Engineer: The target is a YEATS family protein from Aquimarina, possibly a single domain of it: MEQKYNLKAILNTNYEPITFRLKGKPHYQIFLQIESSSFDPGLDQVTYVEYKLHKTFKNRTRIAKSKHNNFEIEIKAWGTFVVQCTVGQKDAEPFVFSQDIKDVLEKKAV

The starting nanobody, numbered sequentially along its chain, is: DVQLQASGGGSVQAGGSLRLSCVASQNYTFGYFVGWYRQVPGSQRERVALIVDGGTNYAGSVEGRFTISRDNAKNSIYLQMNNLKPEDSAVYYCRAWKDGDYWGQGTQVTVSS

This is the structural model for those sequences.
């Protein structure tokens, strides 16, 4: 089955995850976005993205309504997890998918 | 009590430039995460430019036009904004994260076409 949207994460200049330490423990600084699997029209039909995070987050449901930065949300996490995404669309039912953020934090050659 | 004071906003014609400044109170030293966000009324706050662990990170819409910098001796961070466009109009907030999350009060940037 073709997946219409995928997760994307902003990486550092060496194409590695952005990391920091909190009380000596390594954490990821994650700017999570969606991208379209089809090149044109990209995200023009998207009206919002709901990201449902791991149950351990205080505010586990994050809703991005601005298409600036591809409906970006910001996460600080010490590990990886599956995110359930609901992509609201003009004139169509929301598209729902799930993806482990591990898949987008790994370095990838182009 | 940590305070970040943002300044340098104003009105400018499209194609113009502005330089934003953010100074931290004496009891605070900037850490690994500093930067600028912006917010248009009715929208959520968005990442513009960050320095994270020494590396810079820009939103795609401003890359090549905006430059973030920091001066630890002056306890300050800056955003040089060149070739401004009407869509850059927003309230710009500086942010610092270290052991807590701190935001400046914002400075308005208005770009006329």
């Amino acid at each position: 089955m073709e997946q219409k949207y995928n997760l994307k994460a902003i990486l550092n200049t060496n194409y590695e995850p952005i990391t920091f330490r909190l009380k000596g423990k390594p954490h990821y600084q994650i700017f999570l976005q969606i991208e379209s699997s089809s090149f044109d029209p990209g995200l023009d039909q998207v009206t919002y993205v709901e990201y449902k995070l791991h149950k351990t987050f205080k505010n586990r449901t994050r809703i991005a309504k601005s298409k600036h930065n591809n409906f970006e949300i910001e996460i600080k996490a010490w590990g990886t997890f599956v995110v359930q995404c609901t992509v609201g669309q003009k004139d169509a039912e929301p598209f729902v998918f799930s993806q482990d953020i591990k898949d987008v934090l790994e370095k990838k050659a182009v | 009590d940590v305070q970040l004071q943002a300044s340098g906003g104003g009105s400018v014609q499209a194609g113009g430039s502005l330089r934003l400044s953010c100074v931290a109170s004496q009891n605070y030293t900037f850490g690994y995460f500093v930067g600028w966000y912006r917010q248009v009324p009715g929208s959520q706050r968005e990442r513009v430019a960050l320095i994270v662990d020494g590396g810079t990170n820009y939103a795609g819409s401003v890359e090549g036009r905006f430059t973030i910098s920091r001066d630890n001796a002056k306890n300050s961070i800056y955003l040089q904004m060149n070739n401004l466009k009407p869509e850059d109009s927003a309230v710009y907030y500086c942010r610092a994260w270290k052991d807590g999350d701190y935001w400046g009060q914002g400075t308005q940037v208005t770009v006329s076409s």

Analyst: The structures and binding effects, however plausible, are computed rather than measured.

Engineer: The first trial is D53→H in the binder's CDR2, where the aspartate grazes target T19. What's it likely to do to binding?

Analyst: Likely diminish it. Histidine only brushes target N12, while binder Q44 and E46 lose hydrogen bonds to the target's K65 backbone and H68. The ring seems to gain little in return.

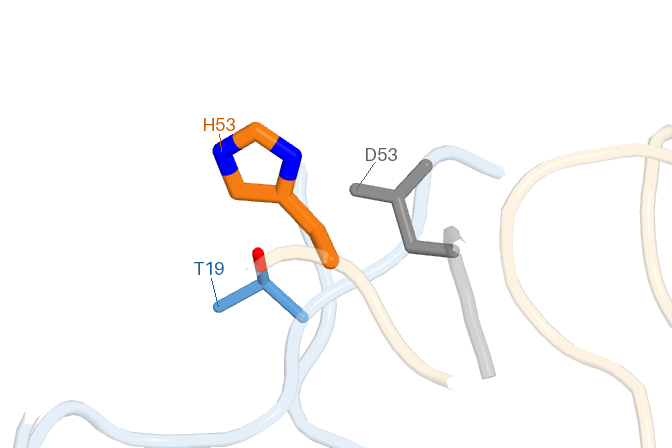
D53→H near target T19, with the old side chain gray, the new one orange and target residues blue. In every panel, a dashed line is a polar contact in that particular model; the description keeps to bonds found in a majority of the models.

Engineer: Next come N57→M in CDR2 with R95→Y and W97→Q in CDR3. N57 skims target I10, L11 and I18, R95 forms a salt bridge with E74, and W97 lies against F20, L22 and K76. Do they impair binding?

Analyst: Yes, predicted binding is severely impaired. The binder shifts, and although methionine settles against target I10 and I18, the other new residues only graze K76. Losing a charge pair and a large aromatic surface probably outweighs that gain.

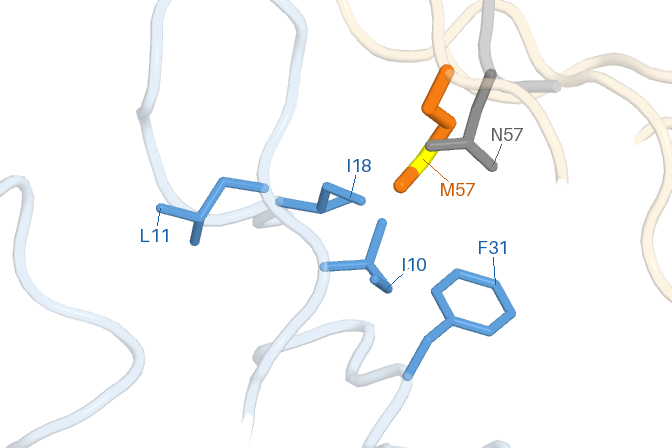
N57→M with target I10, L11, I18 and F31.

Engineer: Would R95→N alone, replacing that partner of target E74, compromise the binder's hold?

Analyst: Yes, likely by a wide margin. No reliable binding arrangement emerges. Asparagine is short and neutral, so this suggests that arginine's reach and charge anchor the interface.

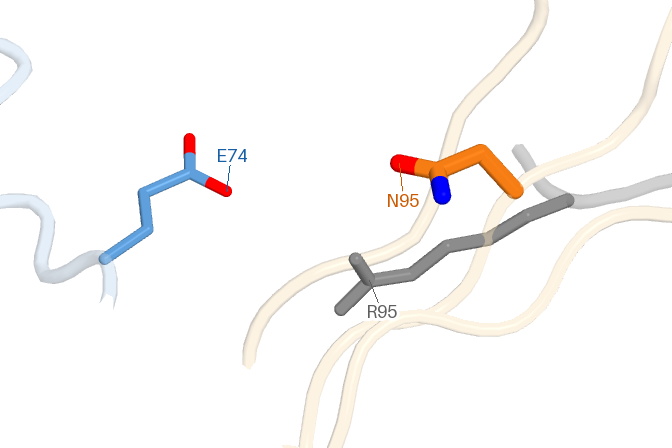
R95→N with target E74.

Engineer: In CDR1, Y32 rests on target F20. Does Y32→R improve affinity?

Analyst: No, predicted affinity drops. Arginine hydrogen-bonds to the target's T19 backbone instead, and the binder moves, gaining contacts with I18 and H68 but losing hydrogen bonds from its Q44 and E46. Those trades apparently don't replace the packing on F20.

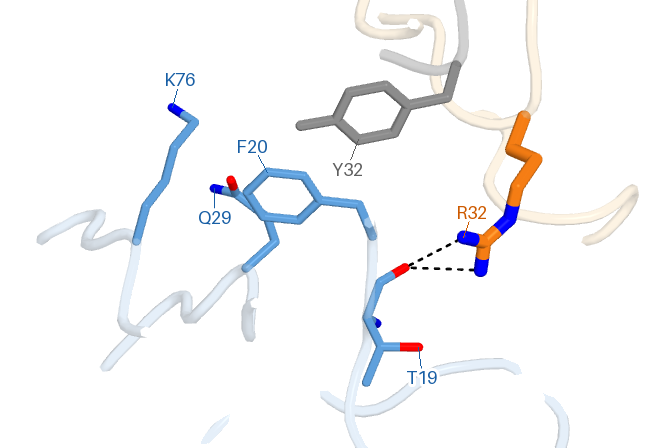
Y32→R with target T19, F20, Q29 and K76.

Engineer: If Y32→Q replaced that same ring on target F20, would the binder lose grip?

Analyst: No, its predicted grip stays about the same. Glutamine still lies against F20, so covering that residue may matter more here than being aromatic. The working design keeps tyrosine.

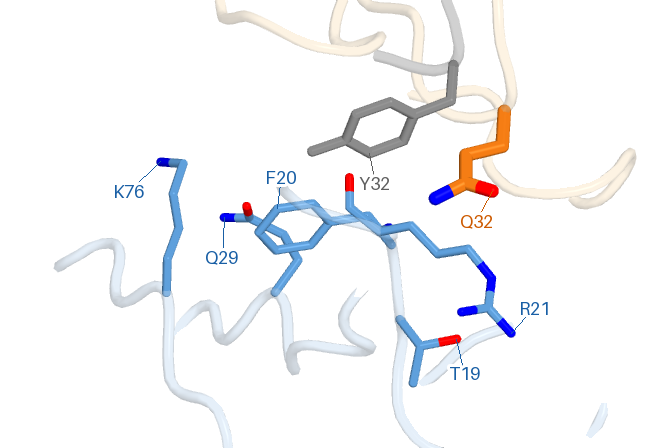
Y32→Q with target T19, F20, R21, Q29 and K76.

Engineer: Now Y32→I and F33→R in CDR1, plus A59→Y in CDR2. The old residues touch target F20, Q29 and, faintly, N69, respectively. What are these likely to do?

Analyst: Likely diminish binding sharply. The binder has no dependable placement, so there are no new contacts to read. A charge at 33 or extra bulk at 59 could interfere, but neither is isolated.

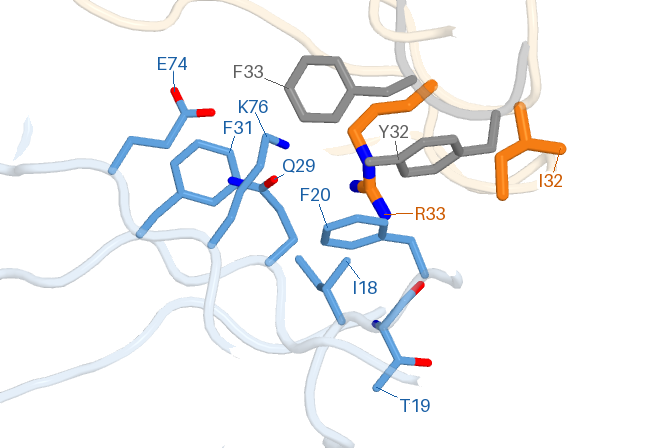
F33→R and Y32→I overlaid on the earlier pose, with target I18, T19, F20, Q29, F31, E74 and K76.

Engineer: T56 in CDR2 just brushes target T13. Does T56→S impair binding?

Analyst: No, it improves predicted binding and joins the working design. Serine, one methyl group smaller, makes no lasting target contact, so the contacts don't explain the gain.

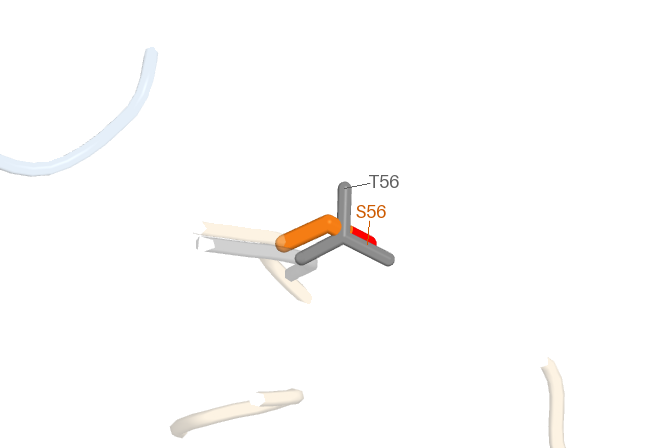
T56→S, with no target residue close enough to draw.

Engineer: Take Y32→Q, N57→Y and, in CDR3, K98→D. Y32 now lies on target F20 and hydrogen-bonds to K76, N57 grazes I10 and F31, and K98 has no regular partner. Would these compromise the hold?

Analyst: Yes, likely so. The binder shifts: its Y57 meets target N12, Q32 only skims F20, and D98 grazes F20 and R21. Binder F33 takes over from W97 on F20, which may be a poor exchange.

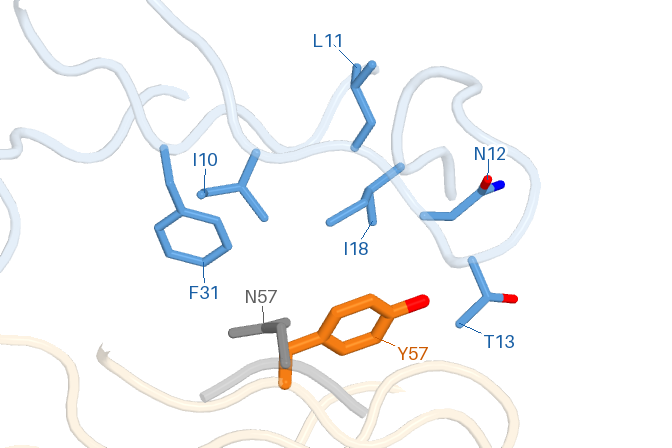
N57→Y with target I10, L11, N12, T13, I18 and F31.

Engineer: Does K98→D by itself, at that unengaged position, improve affinity?

Analyst: No, modelled affinity drops. Aspartate comes near target F20 and R21, and the binder shifts, again putting its F33 on F20 and pulling W97 off. The charge reversal might attract R21, but no salt bridge forms to repay the rearrangement.

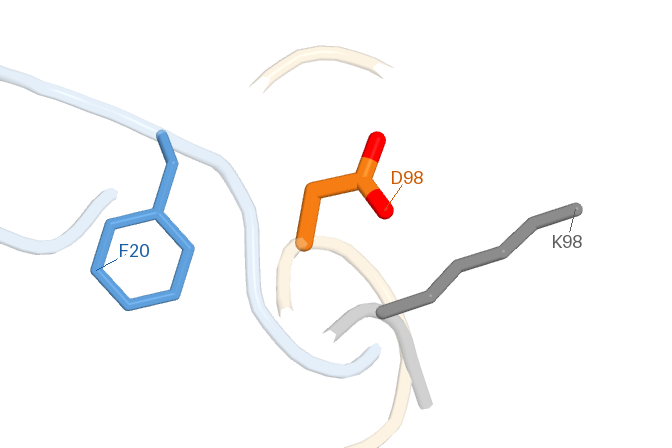
K98→D with target F20.

Engineer: Binder F33 sits against target Q29 and F31. Would the F33→L variant lose grip?

Analyst: No, its expected grip is about the same, and the working design stands. Leucine keeps Q29 but leaves F31, while binder Y32 gains a hydrogen bond to Q29. A smaller hydrophobic side chain appears sufficient.

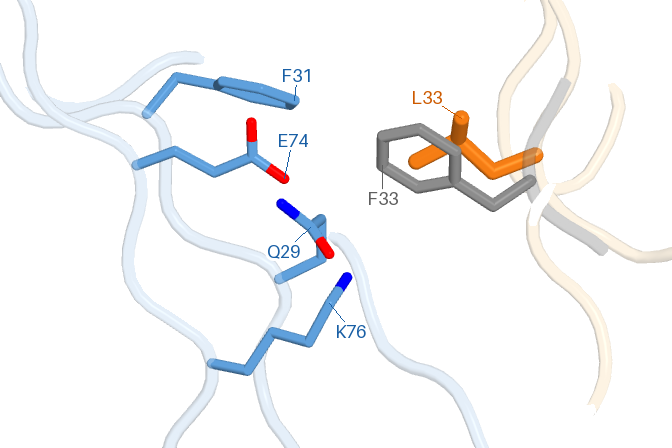
F33→L with target Q29, F31, E74 and K76.

Engineer: What are F33→L, N57→H and K98→D likely to do together? F33 contacts target Q29 and F31, N57 skims I10 and F31, and K98 has no stable contact.

Analyst: Likely enhance binding, and all three enter the working design. The binder resettles with its L33 against target I18 and Q29, H57 and L50 against I10, and V52 against N12. D98 grazes F20 and R21, while binder Y32 stops packing on F20 and Q44 loses its hydrogen bonds. Separately, F33→L is neutral and K98→D unfavorable, so the gain may come from histidine or from how the three fit together.

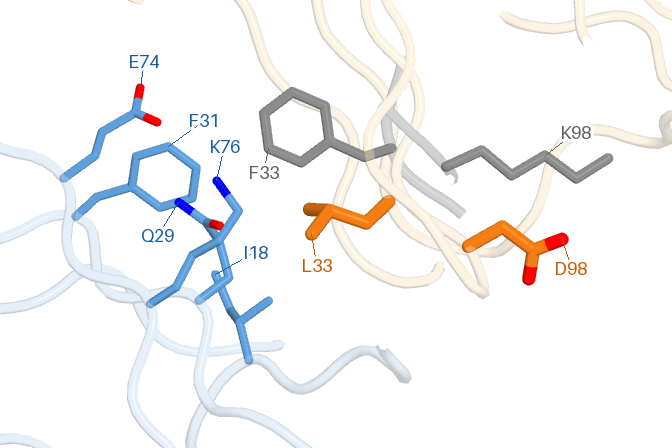
F33→L and K98→D with target I18, Q29, F31, E74 and K76.

Engineer: In CDR3, R95 pairs with target E74, close to the like charge of K76, and D99 hydrogen-bonds to the backbone of K23 and G24. Do R95→I and D99→G impair binding?

Analyst: Yes, predicted binding falls steeply. Isoleucine finds no lasting partner, glycine only grazes target F20, and binder G100 loses its backbone bond to R21. Any relief from repulsion by K76 seems small beside the lost polar contacts, though the two mutations can't be separated.

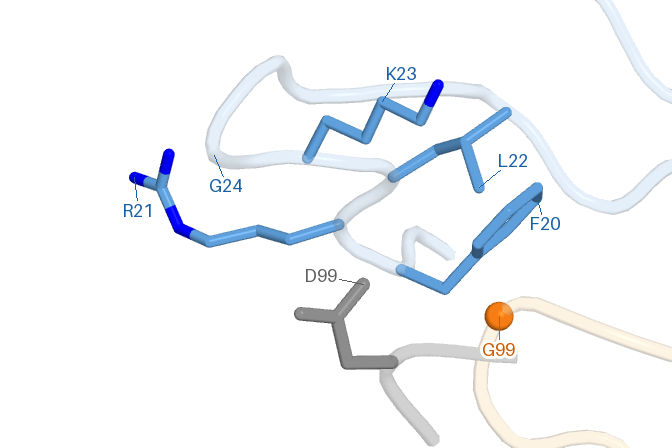
D99→G with target F20, R21, L22, K23 and G24.

Engineer: Binder L33 touches target I18 and Q29. Would L33→M compromise the hold?

Analyst: Yes, it likely loosens. Methionine keeps only Q29, and binder L50 and V52 come away from target I10 and N12. Leucine's branched shape probably seats this patch better than a flexible, unbranched chain.

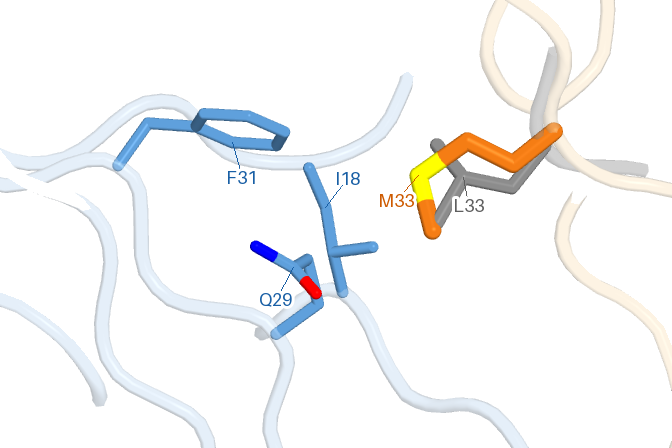
L33→M with target I18, Q29 and F31.

Engineer: Consider L33→Q, D53→S and G100→W. Besides leucine's contacts with target I18 and Q29, D53 brushes T13, and G100 in CDR3 bonds backbone to backbone with R21. Does affinity improve?

Analyst: No, predicted affinity drops greatly. Glutamine only skims target I18, T19 and F20, serine N12, and tryptophan K23. The R21 bond is gone. Plausibly a polar residue suits I18 poorly and tryptophan hinders the loop's close approach, but neither is tested alone.

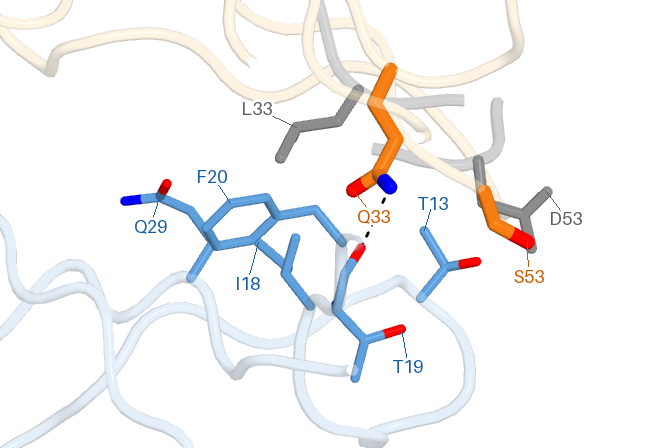
L33→Q and D53→S with target T13, I18, T19, F20 and Q29.

Engineer: L33 lies on target I18 and Q29, while in CDR2 L50 covers I10 and F31, and V52 covers N12 and I18. With L33→P, L50→I and V52→A, would the binder lose grip?

Analyst: Yes, its modelled grip loosens drastically. Proline touches target I18 and F20, isoleucine keeps only F31, and alanine only I18. Binder W97 also leaves F31, and G100 loses R21. The side chains stay nonpolar, which suggests that size and shape matter too, although proline could also distort the backbone.

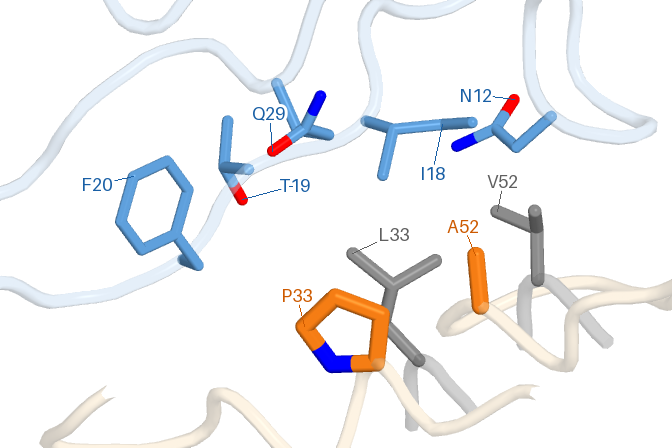
L33→P and V52→A with target N12, I18, T19, F20 and Q29.

Engineer: In CDR2, D53 grazes target T13 and S56 has no steady partner. What are D53→T and S56→T likely to do?

Analyst: Likely enhance binding, and the working design takes both, restoring the original threonine at 56. Binder T53 nestles against target N12, its backbone hydrogen-bonding to N12 and T13. Binder G54 and G55 also bond to T13, and D99 gains a backbone bond to R21, though G60 loses one to H68. T56 stays out of contact, so a closer loop fit around T53 is the likelier explanation, but it isn't isolated.

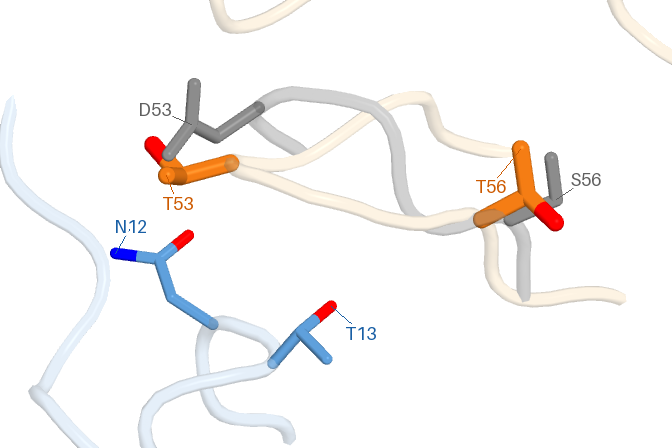
D53→T and S56→T with target N12 and T13.

Engineer: L33 still meets target I18 and Q29, and the backbone of G55 in CDR2 now bonds to T13. Do L33→F and G55→K impair binding?

Analyst: Yes, predicted binding is badly impaired, with no convincing docked arrangement. Phenylalanine is tolerated in earlier designs, which casts suspicion on lysine disturbing a turn that may need glycine. The ring might also no longer fit the shifted interface.

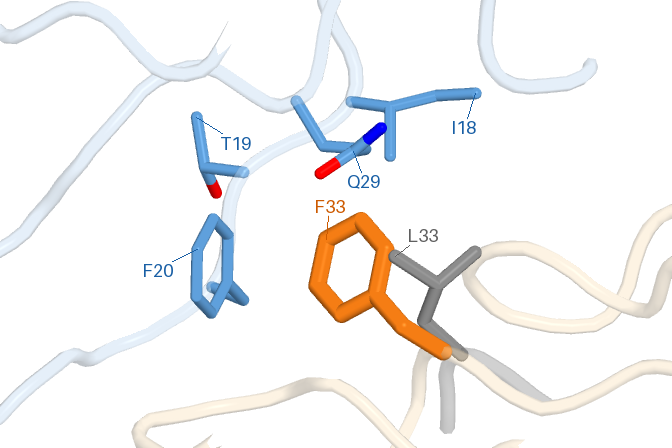
L33→F overlaid on the earlier pose, with target I18, T19, F20 and Q29.

Engineer: Binder L50 rests against target F31. Would L50→Y compromise the hold?

Analyst: Yes, likely severely. The binder finds no reliable position. Tyrosine can stack on phenylalanine, but this spot probably lacks room for its ring and hydroxyl.

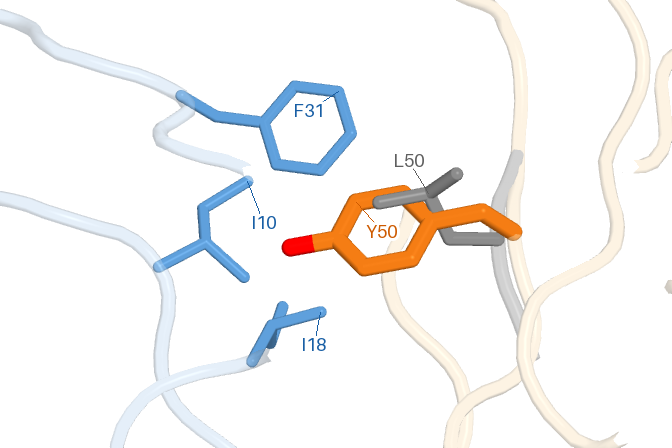
L50→Y overlaid on the earlier pose, with target I10, I18 and F31.

Engineer: Which design comes out best overall?

Analyst: The one carrying F33→L, D53→T, N57→H and K98→D, with a confidently modelled interface and far better predicted binding than the start: DVQLQASGGGSVQAGGSLRLSCVASQNYTFGYLVGWYRQVPGSQRERVALIVTGGTHYAGSVEGRFTISRDNAKNSIYLQMNNLKPEDSAVYYCRAWDDGDYWGQGTQVTVSS

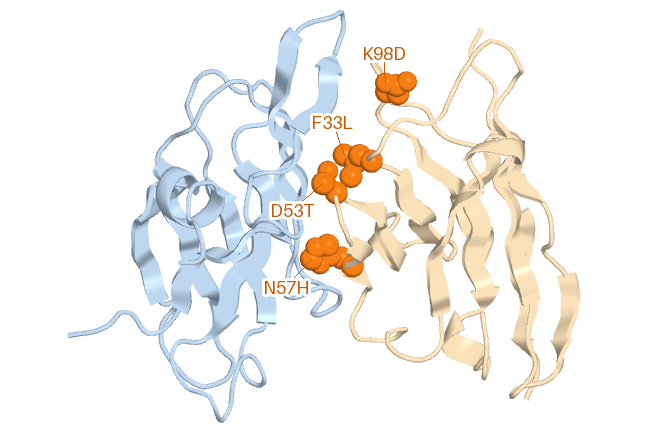
The final complex, with the target pale blue, the binder pale orange and side chains that differ from the start as orange spheres.

Engineer: So what does this target want from a binder?

Analyst: The predictions favor close-fitting nonpolar side chains over its strands: binder L33 on target I18 and Q29, L50 on F31, V52 on I18 and N12, and the broad ring of W97 across F20, Q29 and F31. Binder H57 covers target I10 and bonds to the L11 backbone.

They also favor matched charges, with binder R95 and Y37 engaging target E74, R47 pairing with E72, and D101 with K76. Of these, only R95 is tested directly. Backbone hydrogen bonds complete the fit, from binder T53, G54 and G55 to the target's N12–T13 loop, and from D99 and G100 to R21.

The predictions argue against losing arginine at binder position 95, putting tyrosine at 50, or swapping in methionine at 33 or arginine at 32. Less certainly, since these mutations come in groups, they discourage polar residues at 33 and bulky replacements for the glycines at 55 and 100. Aspartate at 98 is favored only in combination, so a mutation's value depends on the design around it.